Mutating a nanobody against a Tetrabaena socialis DM2 domain-containing protein

The target was a DM2 domain-containing protein from Tetrabaena socialis, and the sequence used may represent just one domain of it.

Target sequence: MRRSIWEQDTQCAISDQLADFLHISRGTRISRVAVTRLINEYIKARNLRDPQDRYKILPDKGLADLFGATTGVTFFNYQKFLTAHFLSRPTIFQSRTVDR

The binder was a nanobody (VHH) of 120 residues.

Starting sequence: EVQLVESGGGLVQAGGSLRLSCAASGFTSNIWGTTWYRQAPGKEREWVAAIYLSGVTLYADSVKGRFTISRDNSKNTVYLQMNSLKPEDTAVYYCNVLQLRPGEPPADYWGQGTQVTVSS

Residues are numbered sequentially along each chain, not by an antibody scheme. The site on the target comprised the helical residues Phe21, Leu22, Ala34, Arg37, Leu38, Glu41, Tyr42, Ala45 and Arg46, and the loop residues His23, Ile24, Ser25, Thr28, Arg29, Ile30 and Asn47. The nanobody met it with all three CDRs and with framework Trp47. All structures and binding outcomes here were computed, not measured.

Each design was made from, and compared with, the best one so far, called the working design. At first this was the starting sequence. Mutations always refer to the nanobody.

Design 1. W32I replaced the CDR1 tryptophan, which lay against the target's Leu22, Leu38, Glu41 and Tyr42. The modelled interaction got weaker, and the mutation was dropped. The variant could not be placed reliably on the target, so its contacts were unknown. Isoleucine is hydrophobic, but it probably could not cover the surface that the broad indole ring had.

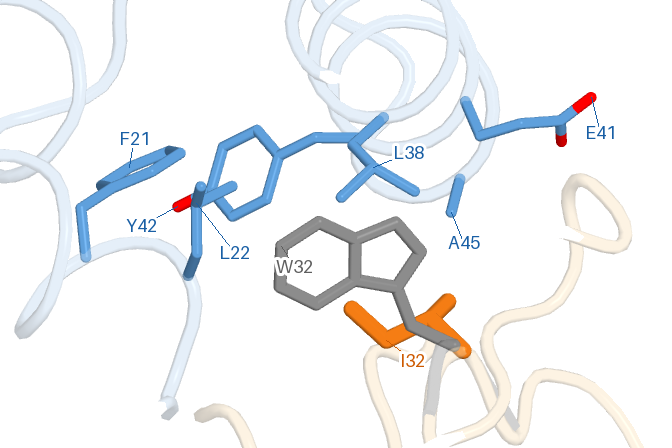
W32I laid onto the earlier pose near target Leu22, Leu38, Glu41 and Tyr42, with the old side chain gray, the new one orange and target residues blue. These views use one predicted model apiece and draw its polar contacts as dashes; some don't hold up in repeat predictions, and the text doesn't count them.

Design 2. Y52M changed a CDR2 tyrosine that hydrogen-bonded to the backbone of target Leu22 and rested on Leu38. By the model, this design was far less likely to bind, and it was set aside. No trustworthy arrangement of the complex emerged. Methionine lacks both the rigid ring and the hydroxyl, and either loss could have been responsible.

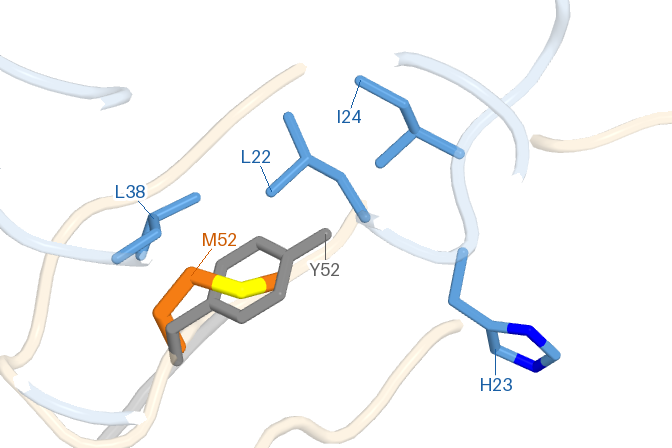
Y52M overlaid on the earlier pose, with target Leu22, His23, Ile24 and Leu38.

Design 3. W32V put a small, branched side chain in place of the tryptophan that touched target Leu22, Leu38, Glu41 and Tyr42. It ranked far worse and was discarded. The model again failed to settle on a binding mode. Valine is smaller even than isoleucine and presumably left more of this patch uncovered.

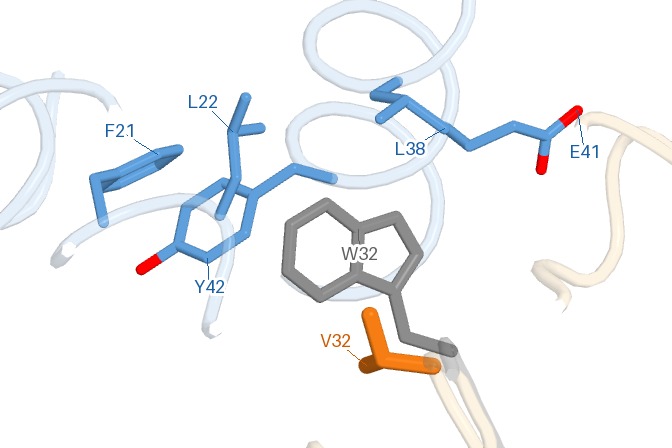
W32V superimposed on the earlier pose, beside target Leu22, Leu38, Glu41 and Tyr42.

Design 4. P106R + D108R introduced two positive charges into CDR3, where Pro106 had grazed target Tyr42 and Arg46, and Asp108 had only brushed His23. The ranking was essentially unchanged, so the starting sequence remained the working design. Arg106 hydrogen-bonded to the target's Phe21 backbone and to His23, and lay against both residues and Tyr42. Arg108 also leaned on His23. These added contacts brought no net gain, perhaps because confining long, charged side chains has a cost of its own.

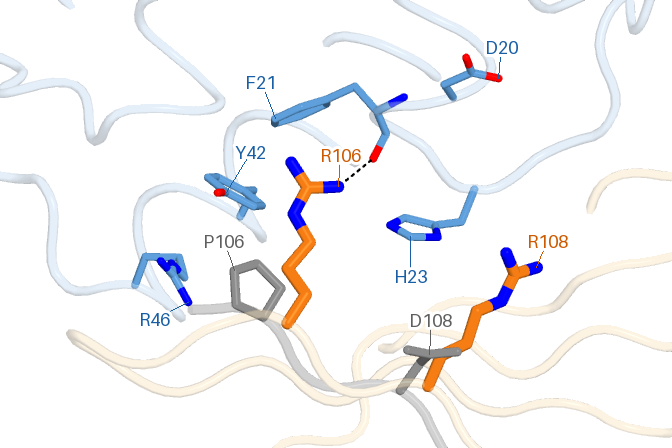
P106R + D108R with target Asp20, Phe21, His23, Tyr42 and Arg46.

Design 5. L100M exchanged the CDR3 leucine that sat against target Tyr42, Ala45 and Arg46 for a residue of similar size. The predicted interaction became much weaker, and leucine stayed. The variant's position on the target was too uncertain to read contacts from. Since methionine is also hydrophobic, the result suggested that leucine's compact, branched shape mattered.

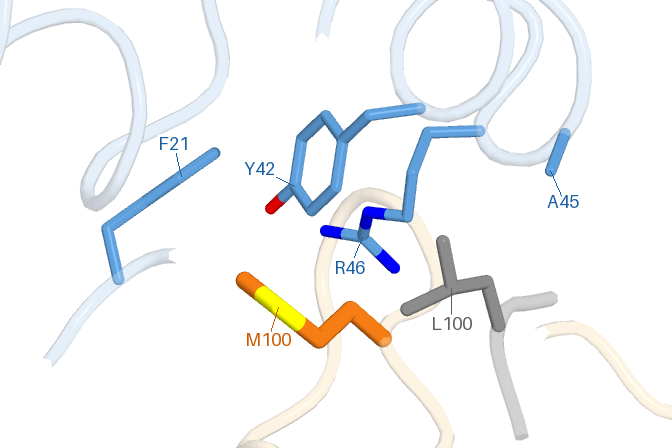
L100M laid onto the earlier pose, near target Phe21, Tyr42, Ala45 and Arg46.

Design 6. Y52L substituted leucine for the tyrosine that contacted target Leu38 and bonded to the Leu22 backbone. This design ranked far below the working design and was not kept. It yielded no dependable model of the complex. With a second non-aromatic hydrophobic residue faring poorly, nonpolar character alone seemed insufficient here.

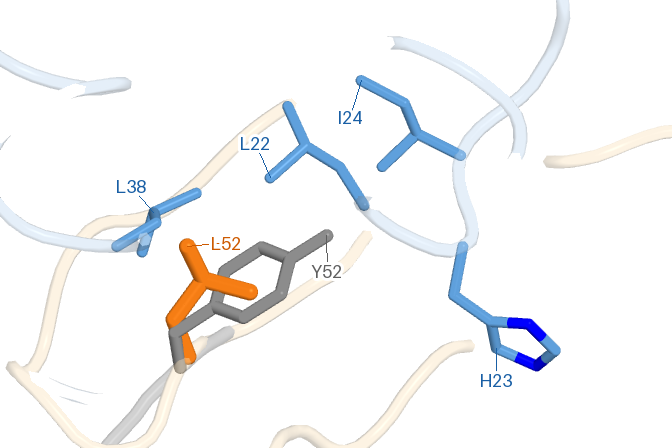
Y52L overlaid on the earlier pose, with target Leu22, His23, Ile24 and Leu38.

Design 7. D108H replaced the CDR3 aspartate that made only glancing contact with target His23. The modelled interaction got much stronger, and this became the working design. His108 now rested against His23. A largely neutral imidazole ring may have fitted against the target's own ring better than a short carboxylate, which prefers to stay in water. Arginine had also reached His23 in design 4 without a gain, although its companion mutation clouded that comparison.

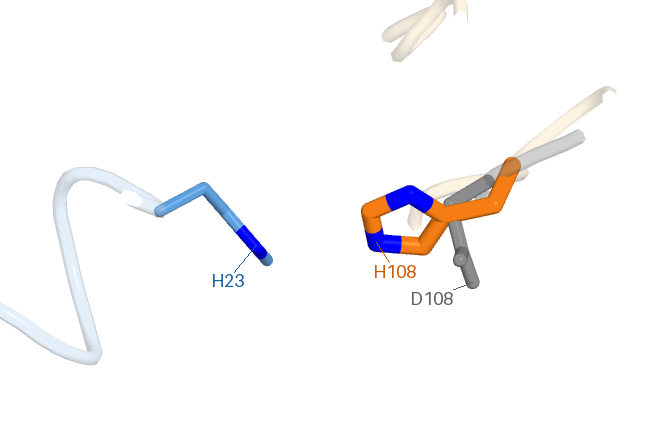
D108H next to target His23.

Design 8. R101K swapped one basic residue for another at a CDR3 position whose backbone hydrogen-bonded to target Arg46. The predicted likelihood of binding hardly moved, and arginine was retained. Lys101 made the same bond. Because that contact used the nanobody's main chain, a conservative change of side chain probably had little to disturb.

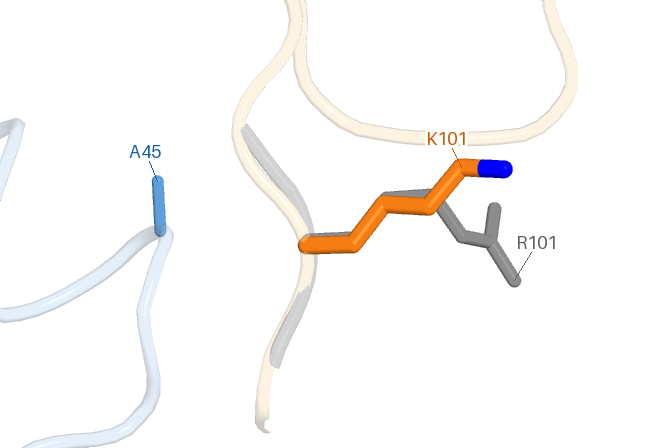
R101K with target Ala45.

Design 9. E104D shortened an acidic CDR3 residue that also bonded to target Arg46 through its backbone. It ranked about level with the working design, which stayed as it was. Asp104 preserved both the bond and the negative charge, so side-chain length appeared to matter little.

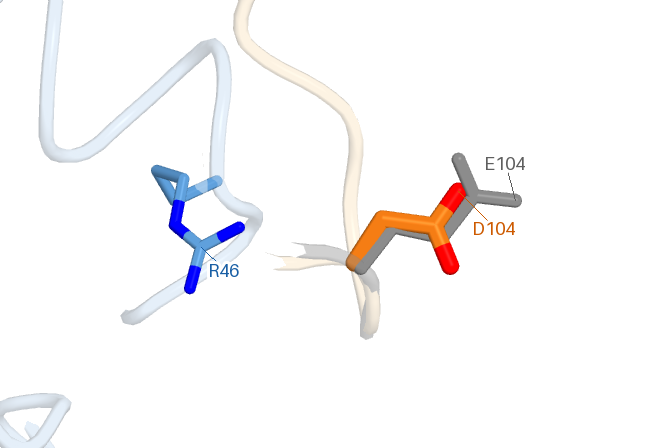
E104D beside target Arg46.

Design 10. L53K placed a lysine in CDR2, where leucine had scarcely reached target Glu41. The model judged this design more likely to bind, and it took over as the working design, carrying D108H with it. Lys53 lay against Glu41, while the hydrogen bonds that nanobody Trp32 and Ser54 had made to that glutamate in the previous working design disappeared. A positive side chain near the carboxylate plausibly more than repaid their loss.

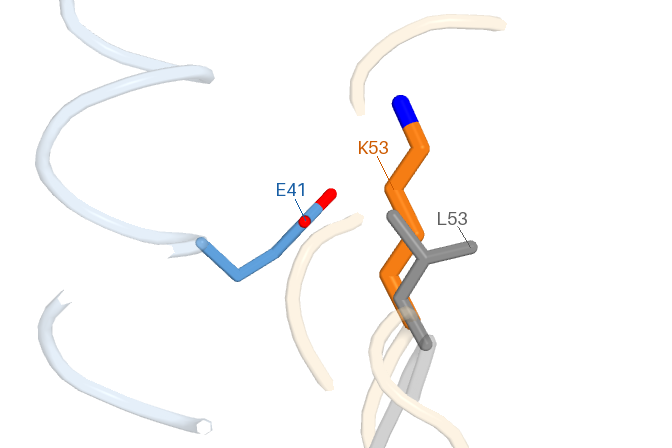
L53K with target Glu41.

Design 11. Y52L + H108R altered the tyrosine that engaged target Leu22 and Leu38, along with the histidine resting on His23. The modelled interaction weakened sharply, and neither mutation was adopted. The complex could not be predicted with any certainty. Y52L alone had done similar damage in design 6 and may have accounted for the result, leaving the effect of Arg108 unresolved.

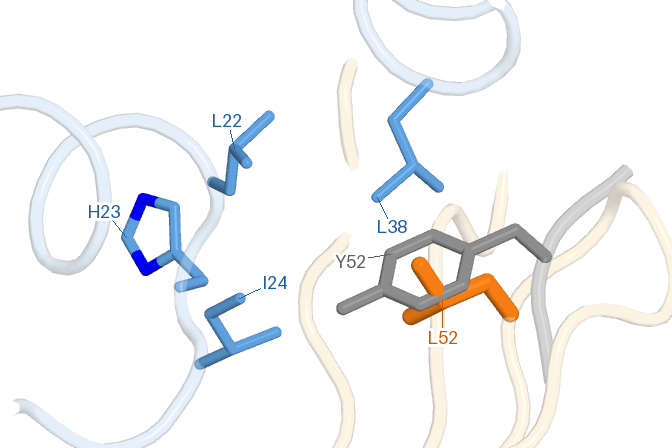
The Y52L mutation of this pair, with target Leu22, His23, Ile24 and Leu38.

Design 12. W32N put a small polar residue in place of the tryptophan, which in the working design touched target Leu22, Leu38, Glu41 and Tyr42 and hydrogen-bonded to the Leu38 backbone. The design ranked worse and went no further. Asn32 only skimmed Glu41 and Ala45, and the backbone of nanobody Lys53 gained a hydrogen bond to Glu41. That bond apparently could not make up for the lost contact with the target's leucines and tyrosine.

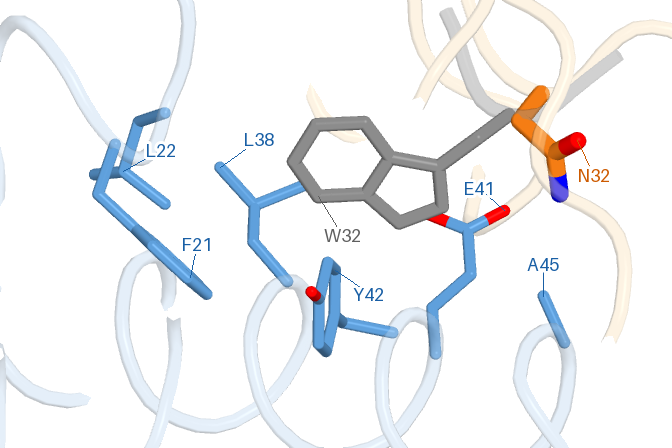
W32N among target Leu22, Leu38, Glu41, Tyr42 and Ala45.

Design 13. K53I + L98F changed the CDR2 lysine lying against target Glu41 and the CDR3 leucine lying against His23. Binding became far less likely by the model, and both mutations were rejected. Ile53 still touched Glu41 and Phe98 still touched His23, so the contacts did not explain the drop. Losing the positive charge or crowding His23 with a larger ring could have contributed, but neither mutation was tested alone.

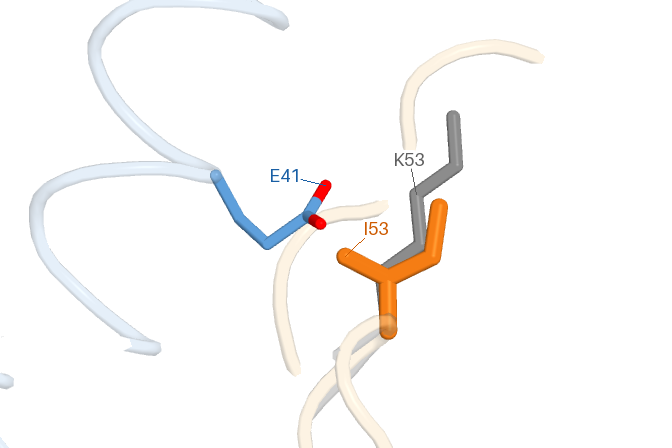
The K53I mutation of this pair, beside target Glu41.

Design 14. L100Y brought an aromatic ring to the position where leucine met target Tyr42, Ala45 and Arg46. Its ranking fell a long way, and the working design was unchanged. Tyr100 kept contact with Tyr42 and Arg46 but not Ala45, and nanobody Trp32 lost its hydrogen bond to the Leu38 backbone. The ring probably did not fit where leucine had, and may have shifted the neighboring interface.

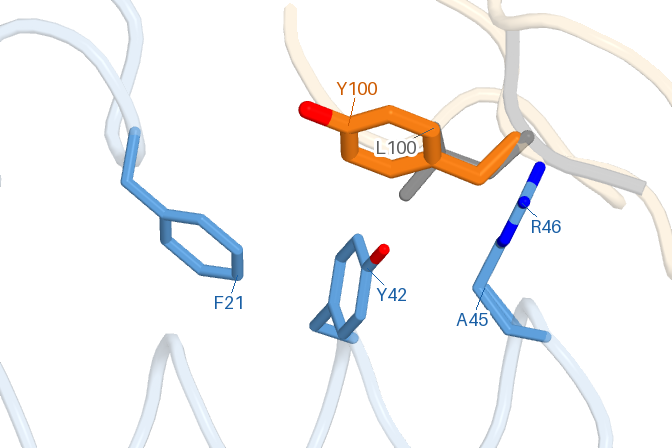
L100Y with target Phe21, Tyr42, Ala45 and Arg46.

Design 15. W32F substituted a smaller aromatic residue for the tryptophan that contacted target Leu22, Leu38, Glu41 and Tyr42 and bonded to the Leu38 backbone. The modelled interaction held about steady, and tryptophan was kept. Phe32 lay against Glu41 and Tyr42, without the leucine contacts or the hydrogen bond. Set beside isoleucine, valine and asparagine, this suggested that an aromatic face against Glu41 and Tyr42 mattered more than the contacts given up.

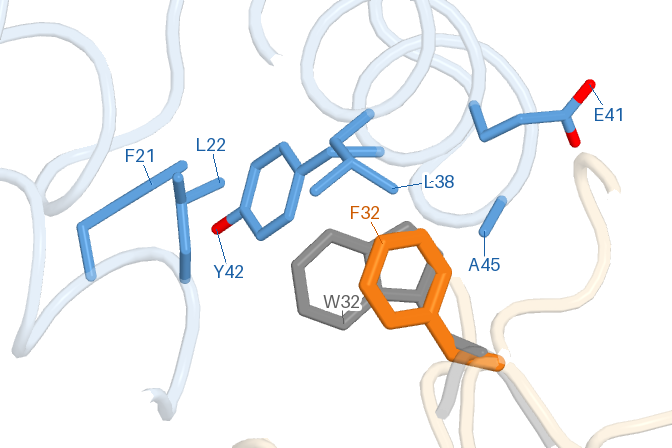
W32F near target Leu22, Leu38, Glu41 and Tyr42.

Design 16. L100P introduced proline in place of the leucine touching target Tyr42, Ala45 and Arg46. The design was much less likely to bind, by the model, and was abandoned. It had no reliable placement on the target. Proline has less reach than leucine and restricts the backbone, so it may also have distorted the adjoining stretch of CDR3 that bonded to Arg46.

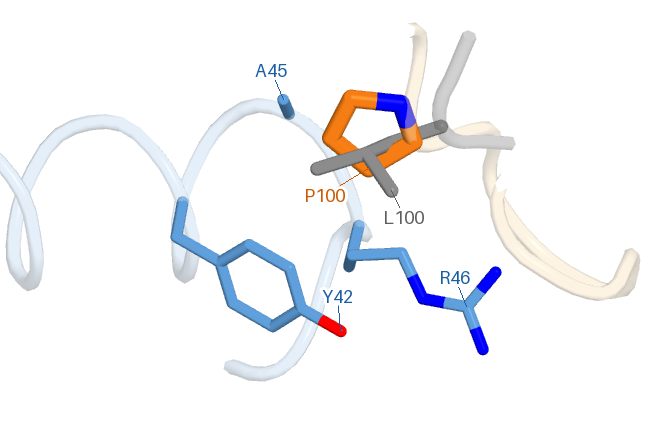
L100P superimposed on the earlier pose, with target Tyr42, Ala45 and Arg46.

Design 17. S54A + P106E changed a CDR2 serine that rested on target Arg37 and a CDR3 proline that grazed Arg46. The pair ranked better, and both mutations joined the working design. Ala54 touched Leu38 as well as Arg37, and Glu106 hydrogen-bonded to His23. A methyl group suits a neighboring leucine, and a carboxylate can accept a bond from histidine, so either or both could have supplied the gain.

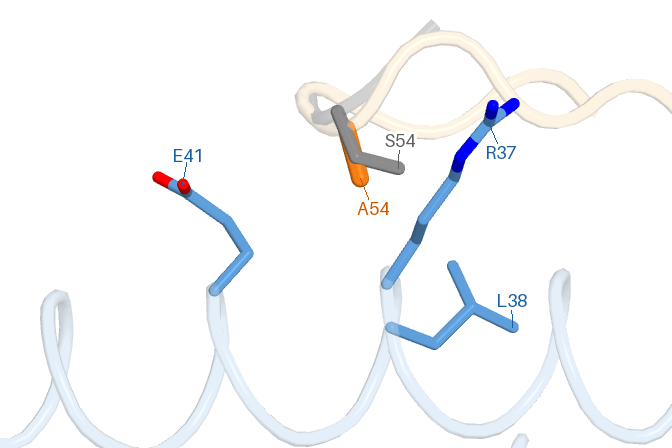
The S54A mutation of this pair, with target Arg37, Leu38 and Glu41.

Design 18. Y52F removed the hydroxyl from the tyrosine that bonded to the target's Leu22 backbone and rested on Leu38. The ranking was much the same, and tyrosine remained. Phe52 lost the hydrogen bond but lay against Ile24 as well as Leu38. Given the results with methionine and leucine, the aromatic ring seemed to be the essential feature, with the bond dispensable or offset by the new contact.

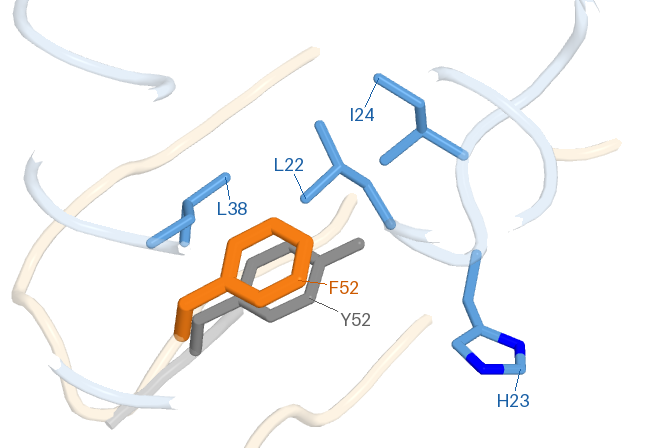
Y52F with target Leu22, His23, Ile24 and Leu38.

The best design overall was design 17, which carried L53K + S54A + P106E + D108H and ranked far better than the start. Its interface was predicted with confidence and included a salt bridge between nanobody Lys53 and target Glu41.

Final sequence: EVQLVESGGGLVQAGGSLRLSCAASGFTSNIWGTTWYRQAPGKEREWVAAIYKAGVTLYADSVKGRFTISRDNSKNTVYLQMNSLKPEDTAVYYCNVLQLRPGEPEAHYWGQGTQVTVSS

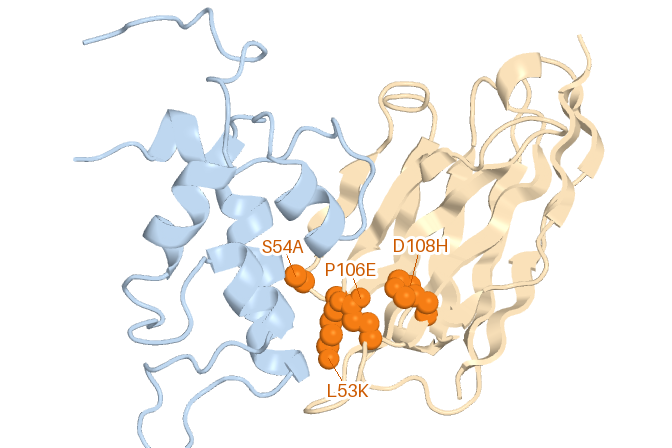
The whole final complex, with the target pale blue, the nanobody pale orange and the side chains that differ from the start as orange spheres.

The predictions favored an interface built on nanobody positions 32, 52 and 100. Position 32 needed an aromatic residue, tryptophan or phenylalanine, against target Glu41 and Tyr42. Position 52 needed tyrosine or phenylalanine against Leu38. Position 100 did best with leucine against Tyr42, Ala45 and Arg46. Around this core, the model preferred histidine at 108 beside target His23, which gave the largest predicted gain, and lysine at 53 beside Glu41. Alanine at 54 and glutamate at 106 were favored as a pair.

Nanobody positions 101 and 104 held target Arg46 through their backbones and tolerated conservative swaps. Trp47, Val56, Leu58 and Pro102 of the nanobody also made contact but were never varied, so their requirements remained unknown. The predictions argued against non-aromatic residues at 32 or 52, against methionine, tyrosine or proline at 100, and against combining isoleucine at 53 with phenylalanine at 98. On the whole, they favored well-fitted side chains and complementary charge over simply adding hydrogen bonds.